A tyrosine on one of the target's helices, flanked by nonpolar residues and lying near an accessible strand edge, is the landmark of this site. The target comes from an N-acetylmuramoyl-L-alanine amidase domain-containing protein of Paenibacillaceae, and the binder is a 67-residue minibinder.

Target sequence: MKQQGNFLLLEKSEFRDWLNKQTVTRKIKTLQVHHTWKLNYTTRKNQDPFDCLEGMRRSHLASGWSATGQHFSILENGLIGVSLDRKLNNAPAGIKGTNGNAICVEIIGNFDKGGDTMTEAQKLSVIHLYACLAISSVFSLTPIT

Starting binder: MEDALLEQLFDSPSLISERELDDGELELQFRTEDNERVAIRVRPVRDEDDGREYLTMDLDGEVTRAQ

Co-folded model of the target and the binder:
């Protein structure tokens, strides 16, 4: 794993171990999945992954939020960005009215018709992330090894 | 179904099956690289404030390790 600024960058295979070290007391019922839309593969191309993540954070702060809105991001190569300033015990800035019991992930890309095509790595990472969250105890995220 | 994220998930090579539920939800089953079968109930939701579409996935889905 790598850490820079307000983010960790995890290989998909590192996510379960990272999650198992976290303590979550908030009741988690849903995973909210969104795509970044404006940040797409063209604008992402050749950008350092941490610069990309920090750019999202700056945009979210400019919108009036106190931190990065999502807990996780999924880059085009399937790497998982962890927002260090949006703790798992904090509700995300996702879907109004449903944030209290949610974890939020942003998949980098514009997947509207005519835009980007989600990579296989991104498809695998979002399902893996779901599986890890679903297996973990909702309130303790205890590992099963 | 014209949700952008949902259409991408339908195109996944990991997708085993799909089933419509009565209240506009879908149940999707995937096989992971770790050979797990994952059942996910998904529902498209539009946020009224930003007009963006989300998928919500209920985390009570069954995850079964293949034998």
């Amino acid at each position: 794993m790598k850490q820079q600024g307000n983010f960790l960058l995890l290989e998909k295979s590192e996510f379960r171990d990272w999650l198992n070290k976290q303590t979550v007391t908030r009741k988690i019922k849903t995973l909210q999945v969104h795509h970044t839309w404006k940040l797409n593969y063209t604008t992402r191309k050749n950008q350092d992954p941490f610069d990309c993540l920090e750019g999202m954070r700056r945009s979210h702060l400019a919108s009036g939020w106190s931190a990065t809105g999502q807990h996780f991001s999924i880059l085009e190569n399937g790497l998982i960005g962890v927002s260090l300033d949006r703790k798992l015990n904090n509700a995300p800035a996702g879907i109004k009215g449903t944030n209290g019991n949610a974890i939020c992930v942003e998949i980098i890309g514009n997947f509207d018709k005519g835009g980007d095509t989600m990579t296989e790595a991104q498809k695998l990472s979002v399902i893996h992330l779901y599986a890890c969250l679903a297996i973990s105890s909702v309130f303790s995220l205890t590992p099963i090894t | 179904m014209e949700d952008a994220l949902l259409e991408q998930l339908f195109d996944s090579p990991s997708l085993i099956s799909e089933r419509e539920l009565d209240d506009g939800e879908l149940e999707l089953q995937f096989r992971t690289e770790d050979n797990e079968r994952v059942a996910i109930r998904v529902r498209p939701v539009r946020d009224e404030d930003d007009g963006r579409e989300y998928l919500t996935m209920d985390l009570d889905g069954e995850v079964t390790r293949a034998q």

Every structure here is a prediction, and every effect on binding is computed from those models rather than measured.

The landmark is target Y130. Beside it, the binder's fourth strand pairs with the target strand at L31 and V33, while the binder's first helix rests on target F111 and M118. Each candidate adds mutations to the incumbent, the best binder so far, and is compared with it.

## Candidate 1

Problem: Binder E33 forms a salt bridge with target K12, R52 hydrogen-bonds to target H34 and H35, and E53 grazes target H34. What do E33Q, R52K and E53D do together?

Solution: Predicted binding is about unchanged, so the incumbent stays. Q33 hydrogen-bonds to target K12, and K52 rests on target H34 without arginine's hydrogen bonds, which therefore seem dispensable.

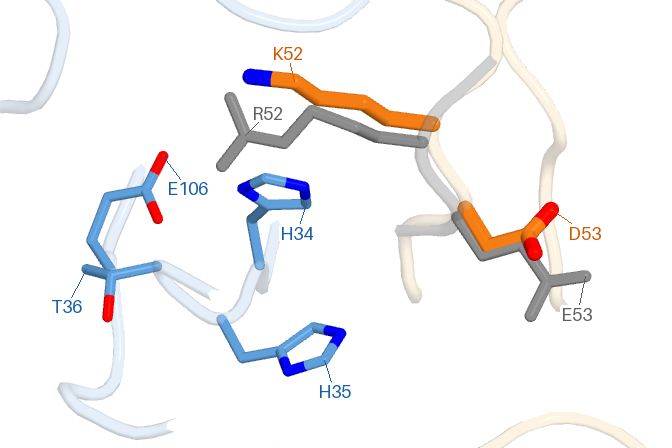
R52K and E53D near target H34, H35, T36 and E106, with old side chains in gray, new ones in orange and target residues in blue. Only one of the repeated predictions is pictured each time, with dashes for its possible hydrogen bonds; a bond that most other predictions lack is treated as absent in the text.

## Candidate 2

Problem: Binder E53, on the fourth strand, only skims target H34. Does removing its charge with E53N matter?

Solution: The calculation shows no real preference. N53 just reaches target H35, and the position is probably too peripheral for its charge to count.

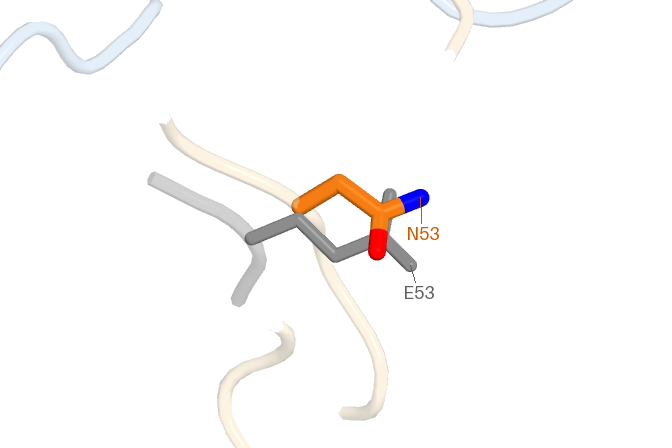
E53N, with no target residue near enough to draw.

## Candidate 3

Problem: Binder P13 touches target E120, E33 pairs with target K12, M57 lies against target L31, V33 and Y130, and D60 brushes that tyrosine. How do P13K, E33D, M57Y and D60E fare?

Solution: The set is predicted to weaken binding and is dropped. Y57 keeps methionine's partners and D33 keeps the salt bridge, but binder G61 loses its backbone hydrogen bond to target Y130. A hydroxyl may suit the nonpolar patch poorly, though no single mutation can be blamed.

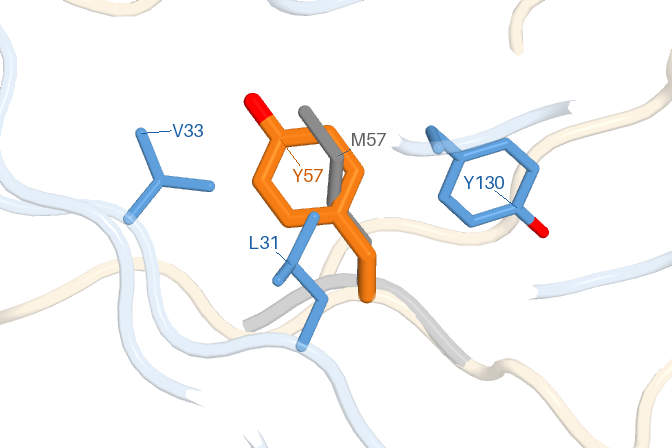
M57Y beside target L31, V33 and Y130.

## Candidate 4

Problem: Binder L5 sits against target V33, H34, H35 and F111, and R52 bonds to the same histidines. In the loop after the fourth strand, L59 nestles among target residues including L31, Y130, L133 and A134. What follows from L5A, R52Q and L59E?

Solution: The calculation strongly disfavors this candidate and finds no reliable binding arrangement. Alanine shrinks one hydrophobic anchor and glutamate puts charge into another, so either could plausibly contribute.

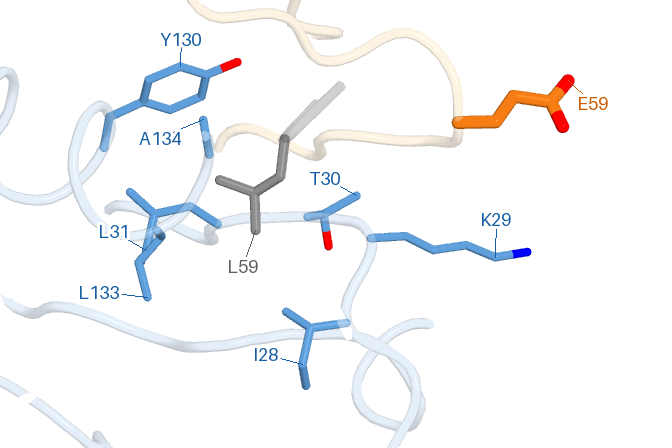
L59E laid onto the incumbent's pose, among target I28, K29, T30, L31, Y130, L133 and A134.

## Candidate 5

Problem: Binder A4 touches target F111, T56 skims target L31 and I95, and M57 occupies the patch by target Y130. What about A4K, T56V and M57F?

Solution: In silico the candidate ties with the incumbent, which remains. K4 also reaches target D112 and K113, V56 meets target T30, and F57 keeps methionine's contacts. The patch apparently accepts another large nonpolar side chain.

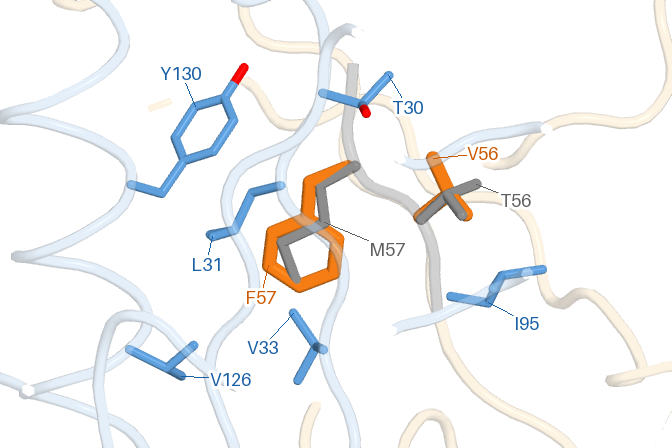
M57F and T56V with target T30, L31, V33, I95, V126 and Y130.

## Candidate 6

Problem: Binder T56, on the pairing strand, makes only glancing contact with target L31 and I95. What does T56V do alone?

Solution: It leaves predicted binding much as it is and is not kept. V56 leans on target T30. Both threonine and valine are branched residues suited to strands, which may explain the even trade.

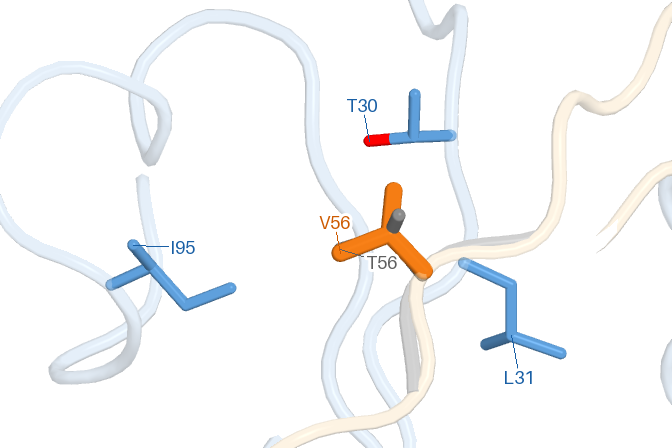
T56V near target T30, L31 and I95.

## Candidate 7

Problem: Binder D60, in the loop after the pairing strand, hardly reaches target Y130. What happens with D60Y?

Solution: This mutation is predicted to impair binding. Y60 merely grazes target I144, and the contacts do not explain the decline. Aspartate often suits tight turns, so the cost may lie in the loop's shape.

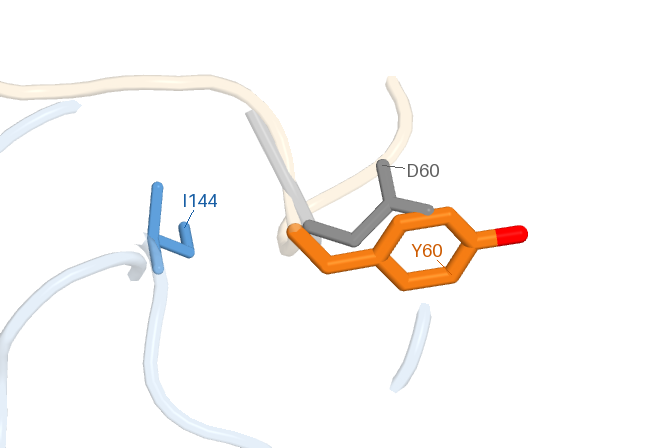
D60Y near target I144.

## Candidate 8

Problem: Binder F30 lies on target I127, D47 skirts target G94, I95 and K96, and M57 covers target L31, V33 and Y130. How does the binder respond to F30E, D47E and M57K?

Solution: Binding is predicted to diminish sharply, and no dependable model of the complex emerges. Two hydrophobic contact residues become charged at once. Burying charge is a likely penalty, although their shares cannot be separated.

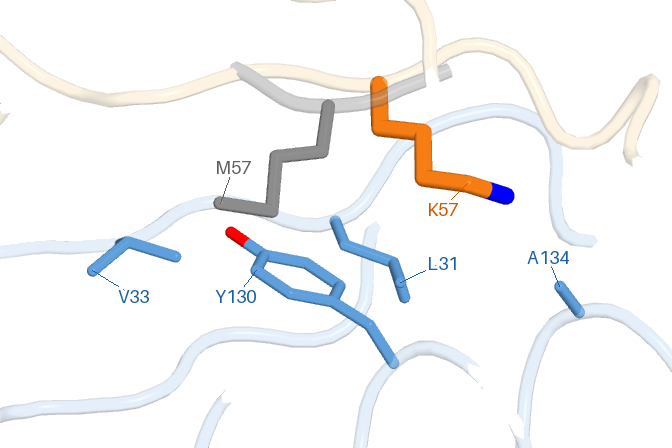
M57K with target L31, V33, Y130 and A134.

## Candidate 9

Problem: Binder E33, in a loop, pairs with target K12 and touches target L124. What is the effect of E33Q by itself?

Solution: The calculation is essentially indifferent. Q33 still touches target L124 and hydrogen-bonds to the lysine, suggesting that a neutral polar partner can stand in for the salt bridge.

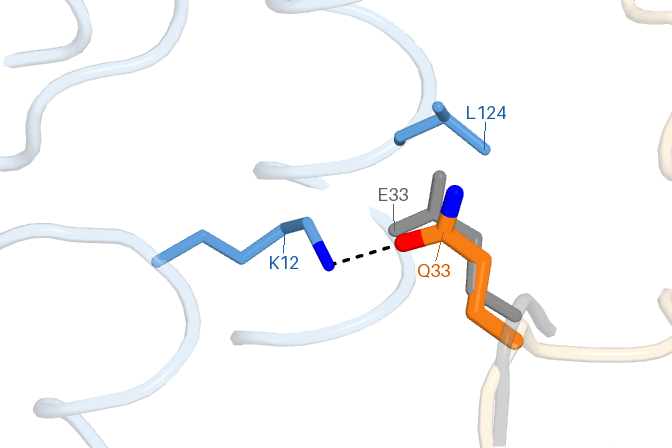
E33Q with target K12 and L124.

## Candidate 10

Problem: Binder E36 forms a salt bridge with target R16, I40 touches target Y130, and T56 skims target L31. L59 combines hydrophobic packing with a backbone hydrogen bond to target K29. Where do E36A, I40V, T56W and L59Q lead?

Solution: The candidate underperforms in silico. A36 loses contact, V40 stays on the tyrosine, and W56 reaches target T30 and T98. Q59 shifts toward target F139 and L141, giving up the backbone bond and most of leucine's partners. A polar residue may fit poorly here, though it is not tested alone.

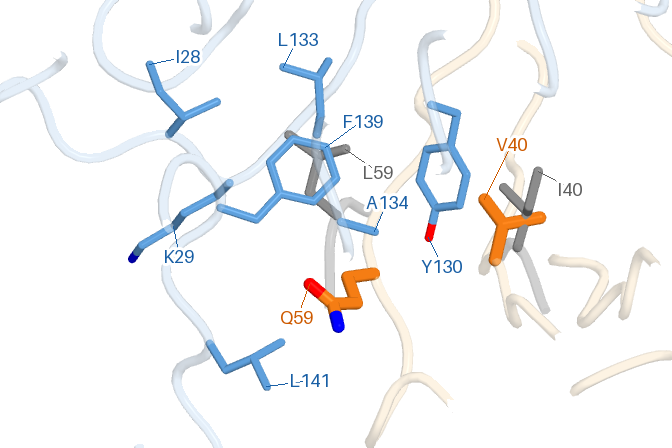
L59Q and I40V with target I28, K29, Y130, L133, A134, F139 and L141.

## Candidate 11

Problem: Binder I40 and G61 both meet target Y130, D49 pairs with target K96, and Y54 rests on target H34 and I95. What comes of I40F, D49N, Y54F and G61A?

Solution: Predicted binding holds level, and the incumbent stands. F40 and A61 both touch the tyrosine, F54 lies on target Q32 and H34, and N49 gives up the salt bridge. Neither that bridge nor the hydroxyl of binder Y54 appears essential.

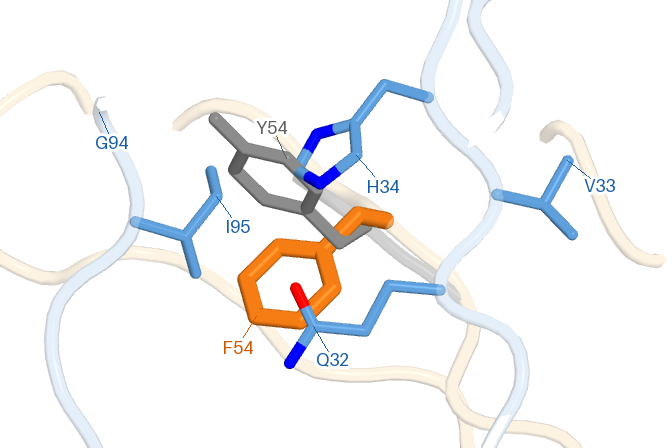
Y54F with target Q32, V33, H34, G94 and I95.

## Candidate 12

Problem: Binder A39 grazes target Y130, D49 pairs with target K96, and M57 spans target L31, V33 and Y130. What do A39W, D49E and M57N bring?

Solution: Together they are predicted to weaken binding greatly. W39 adds little contact and E49 preserves the salt bridge. N57 keeps its backbone bond but no longer packs against target L31 or V33. That lost hydrophobic cover is the likeliest cause, consistent with the phenylalanine and lysine candidates.

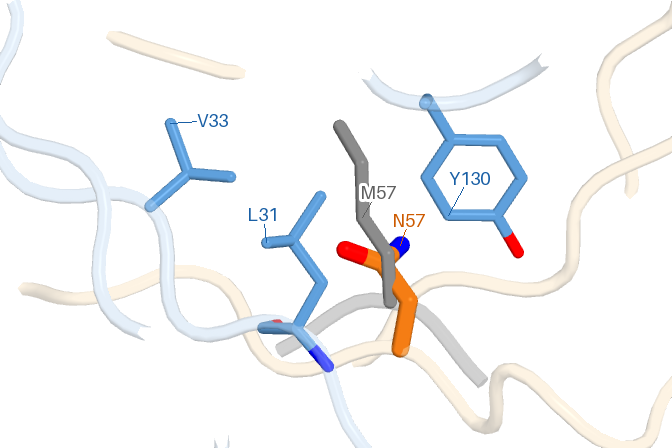
M57N beside target L31, V33 and Y130.

## Candidate 13

Problem: Binder D11, on the first helix, brushes target K123, while R52 and Y54 both lie against target H34. How do D11S, R52H and Y54S compare with the incumbent?

Solution: They come out about even in silico and are not adopted. S11 hydrogen-bonds to target K123, H52 turns to target W37, and S54 still touches target H34. This end of the strand seems tolerant, even of losing an aromatic ring.

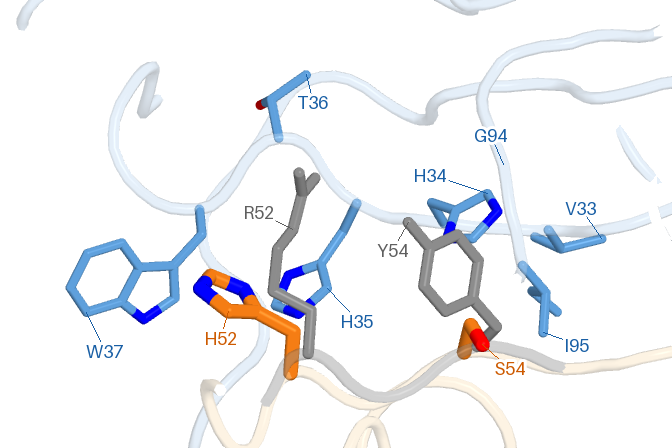
Y54S and R52H with target V33, H34, H35, T36, W37, G94 and I95.

## Candidate 14

Problem: Binder E20 and L26 sit on the first two strands and D50 in a loop, none in lasting contact with the target. What do E20D, L26V and D50S do?

Solution: The trio is predicted to improve binding and becomes the incumbent. The new side chains also stay off the target, but binder S12 and S14 gain hydrogen bonds to target E120. The effect is presumably indirect, perhaps through a small adjustment of the fold.

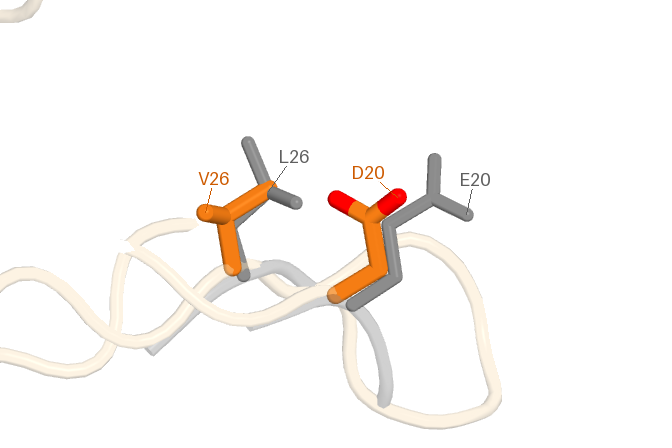
E20D and L26V, with no target residue near enough to draw.

## Candidate 15

Problem: Binder A66, near the C-terminus, makes no persistent contact with the target. What does A66L change?

Solution: It is favored by the calculation and carried forward. L66 does not engage the target either, and some contacts with target H34, I95 and K96 disappear. The interface offers no explanation for the gain.

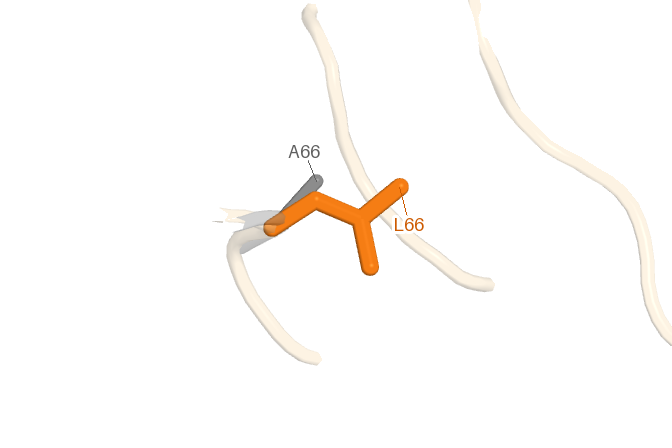
A66L, with no target residue near enough to draw.

## Candidate 16

Problem: Binder P13, in the loop after the first helix, leans on target E120. How does P13E fare?

Solution: Predicted binding barely moves, so the incumbent is retained. Unlike proline, E13 has a backbone NH, and its backbone now hydrogen-bonds to target E120. It also brings two negative charges together, and the effects may cancel.

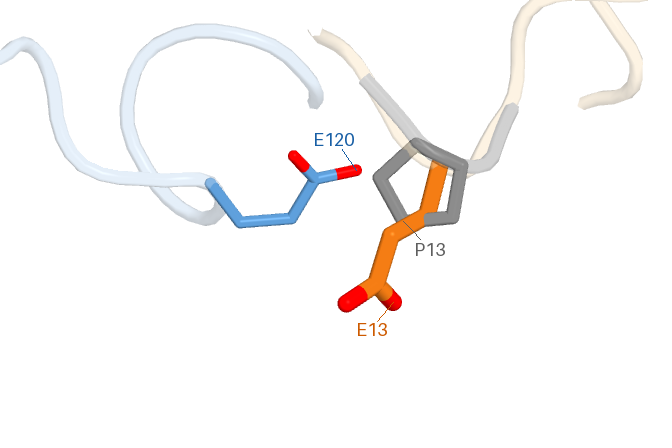
P13E beside target E120.

## Candidate 17

Problem: Binder P13 touches target E120, E33 and E36 pair with target K12 and R16 respectively, and T56 skims target L31 and Q32. What results from P13E, E33D, E36Y and T56V?

Solution: This combination outperforms the incumbent in silico and replaces it. E13 makes its backbone bond, D33 keeps the salt bridge, V56 meets target T30, and Y36 only brushes target R16. P13E and T56V are each neutral alone in earlier candidates, so the gain may come from the other mutations or from the combination.

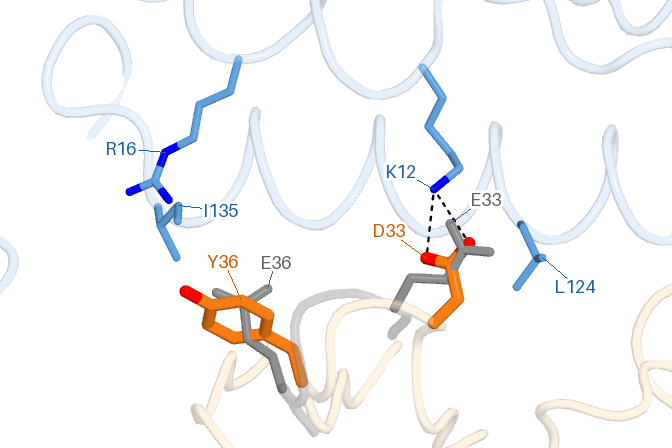
E33D and E36Y with target K12, R16, L124 and I135.

## Candidate 18

Problem: Binder V63, on the last strand, sits against target A131 and I135. What does V63W do there?

Solution: It is predicted to impair binding severely and is discarded. W63 touches the same residues, but binder V38 loses contact with target I127 and A131. The bulky ring probably wedges the binder's sheet away from the helix.

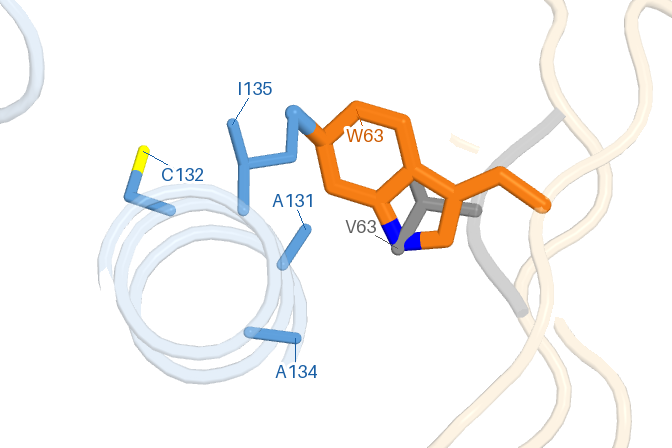
V63W with target A131, C132, A134 and I135.

## What the target wants

The best design is candidate 17, whose predicted interface is confident and which far outperforms the start in silico. It carries P13E, E20D, L26V, E33D, E36Y, D50S, T56V and A66L.

Final binder: MEDALLEQLFDSESLISERDLDDGEVELQFRTDDNYRVAIRVRPVRDEDSGREYLVMDLDGEVTRLQ

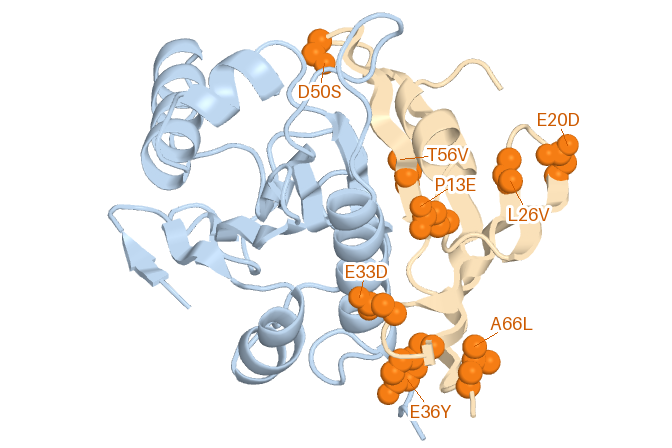
The final complex, with the target in pale blue, the binder in pale orange and side chains that differ from the start as orange spheres.

The predictions favor backbone pairing of binder L55, M57 and L59 with target V33, L31 and K29, backed by hydrophobic packing around target Y130. Binder position 57 does best with a large nonpolar residue, methionine or phenylalanine, and position 59 with leucine. Binder L5 and F30 cover target F111 and I127, while V38 and I40 flank the tyrosine. Charged or polar replacements at binder positions 30, 57 and 59 appear only in disfavored candidates, though always alongside other mutations.

At the rim, the calculation accepts varied polar partners for target K12 and K96, and several side chains at binder positions 52 to 54. The favored designs also hydrogen-bond to target E120 through the loop after the first helix, and mutations away from the interface can help. The clearest things to avoid, each disfavored on its own, are tyrosine in place of binder D60 and tryptophan in place of the compact V63.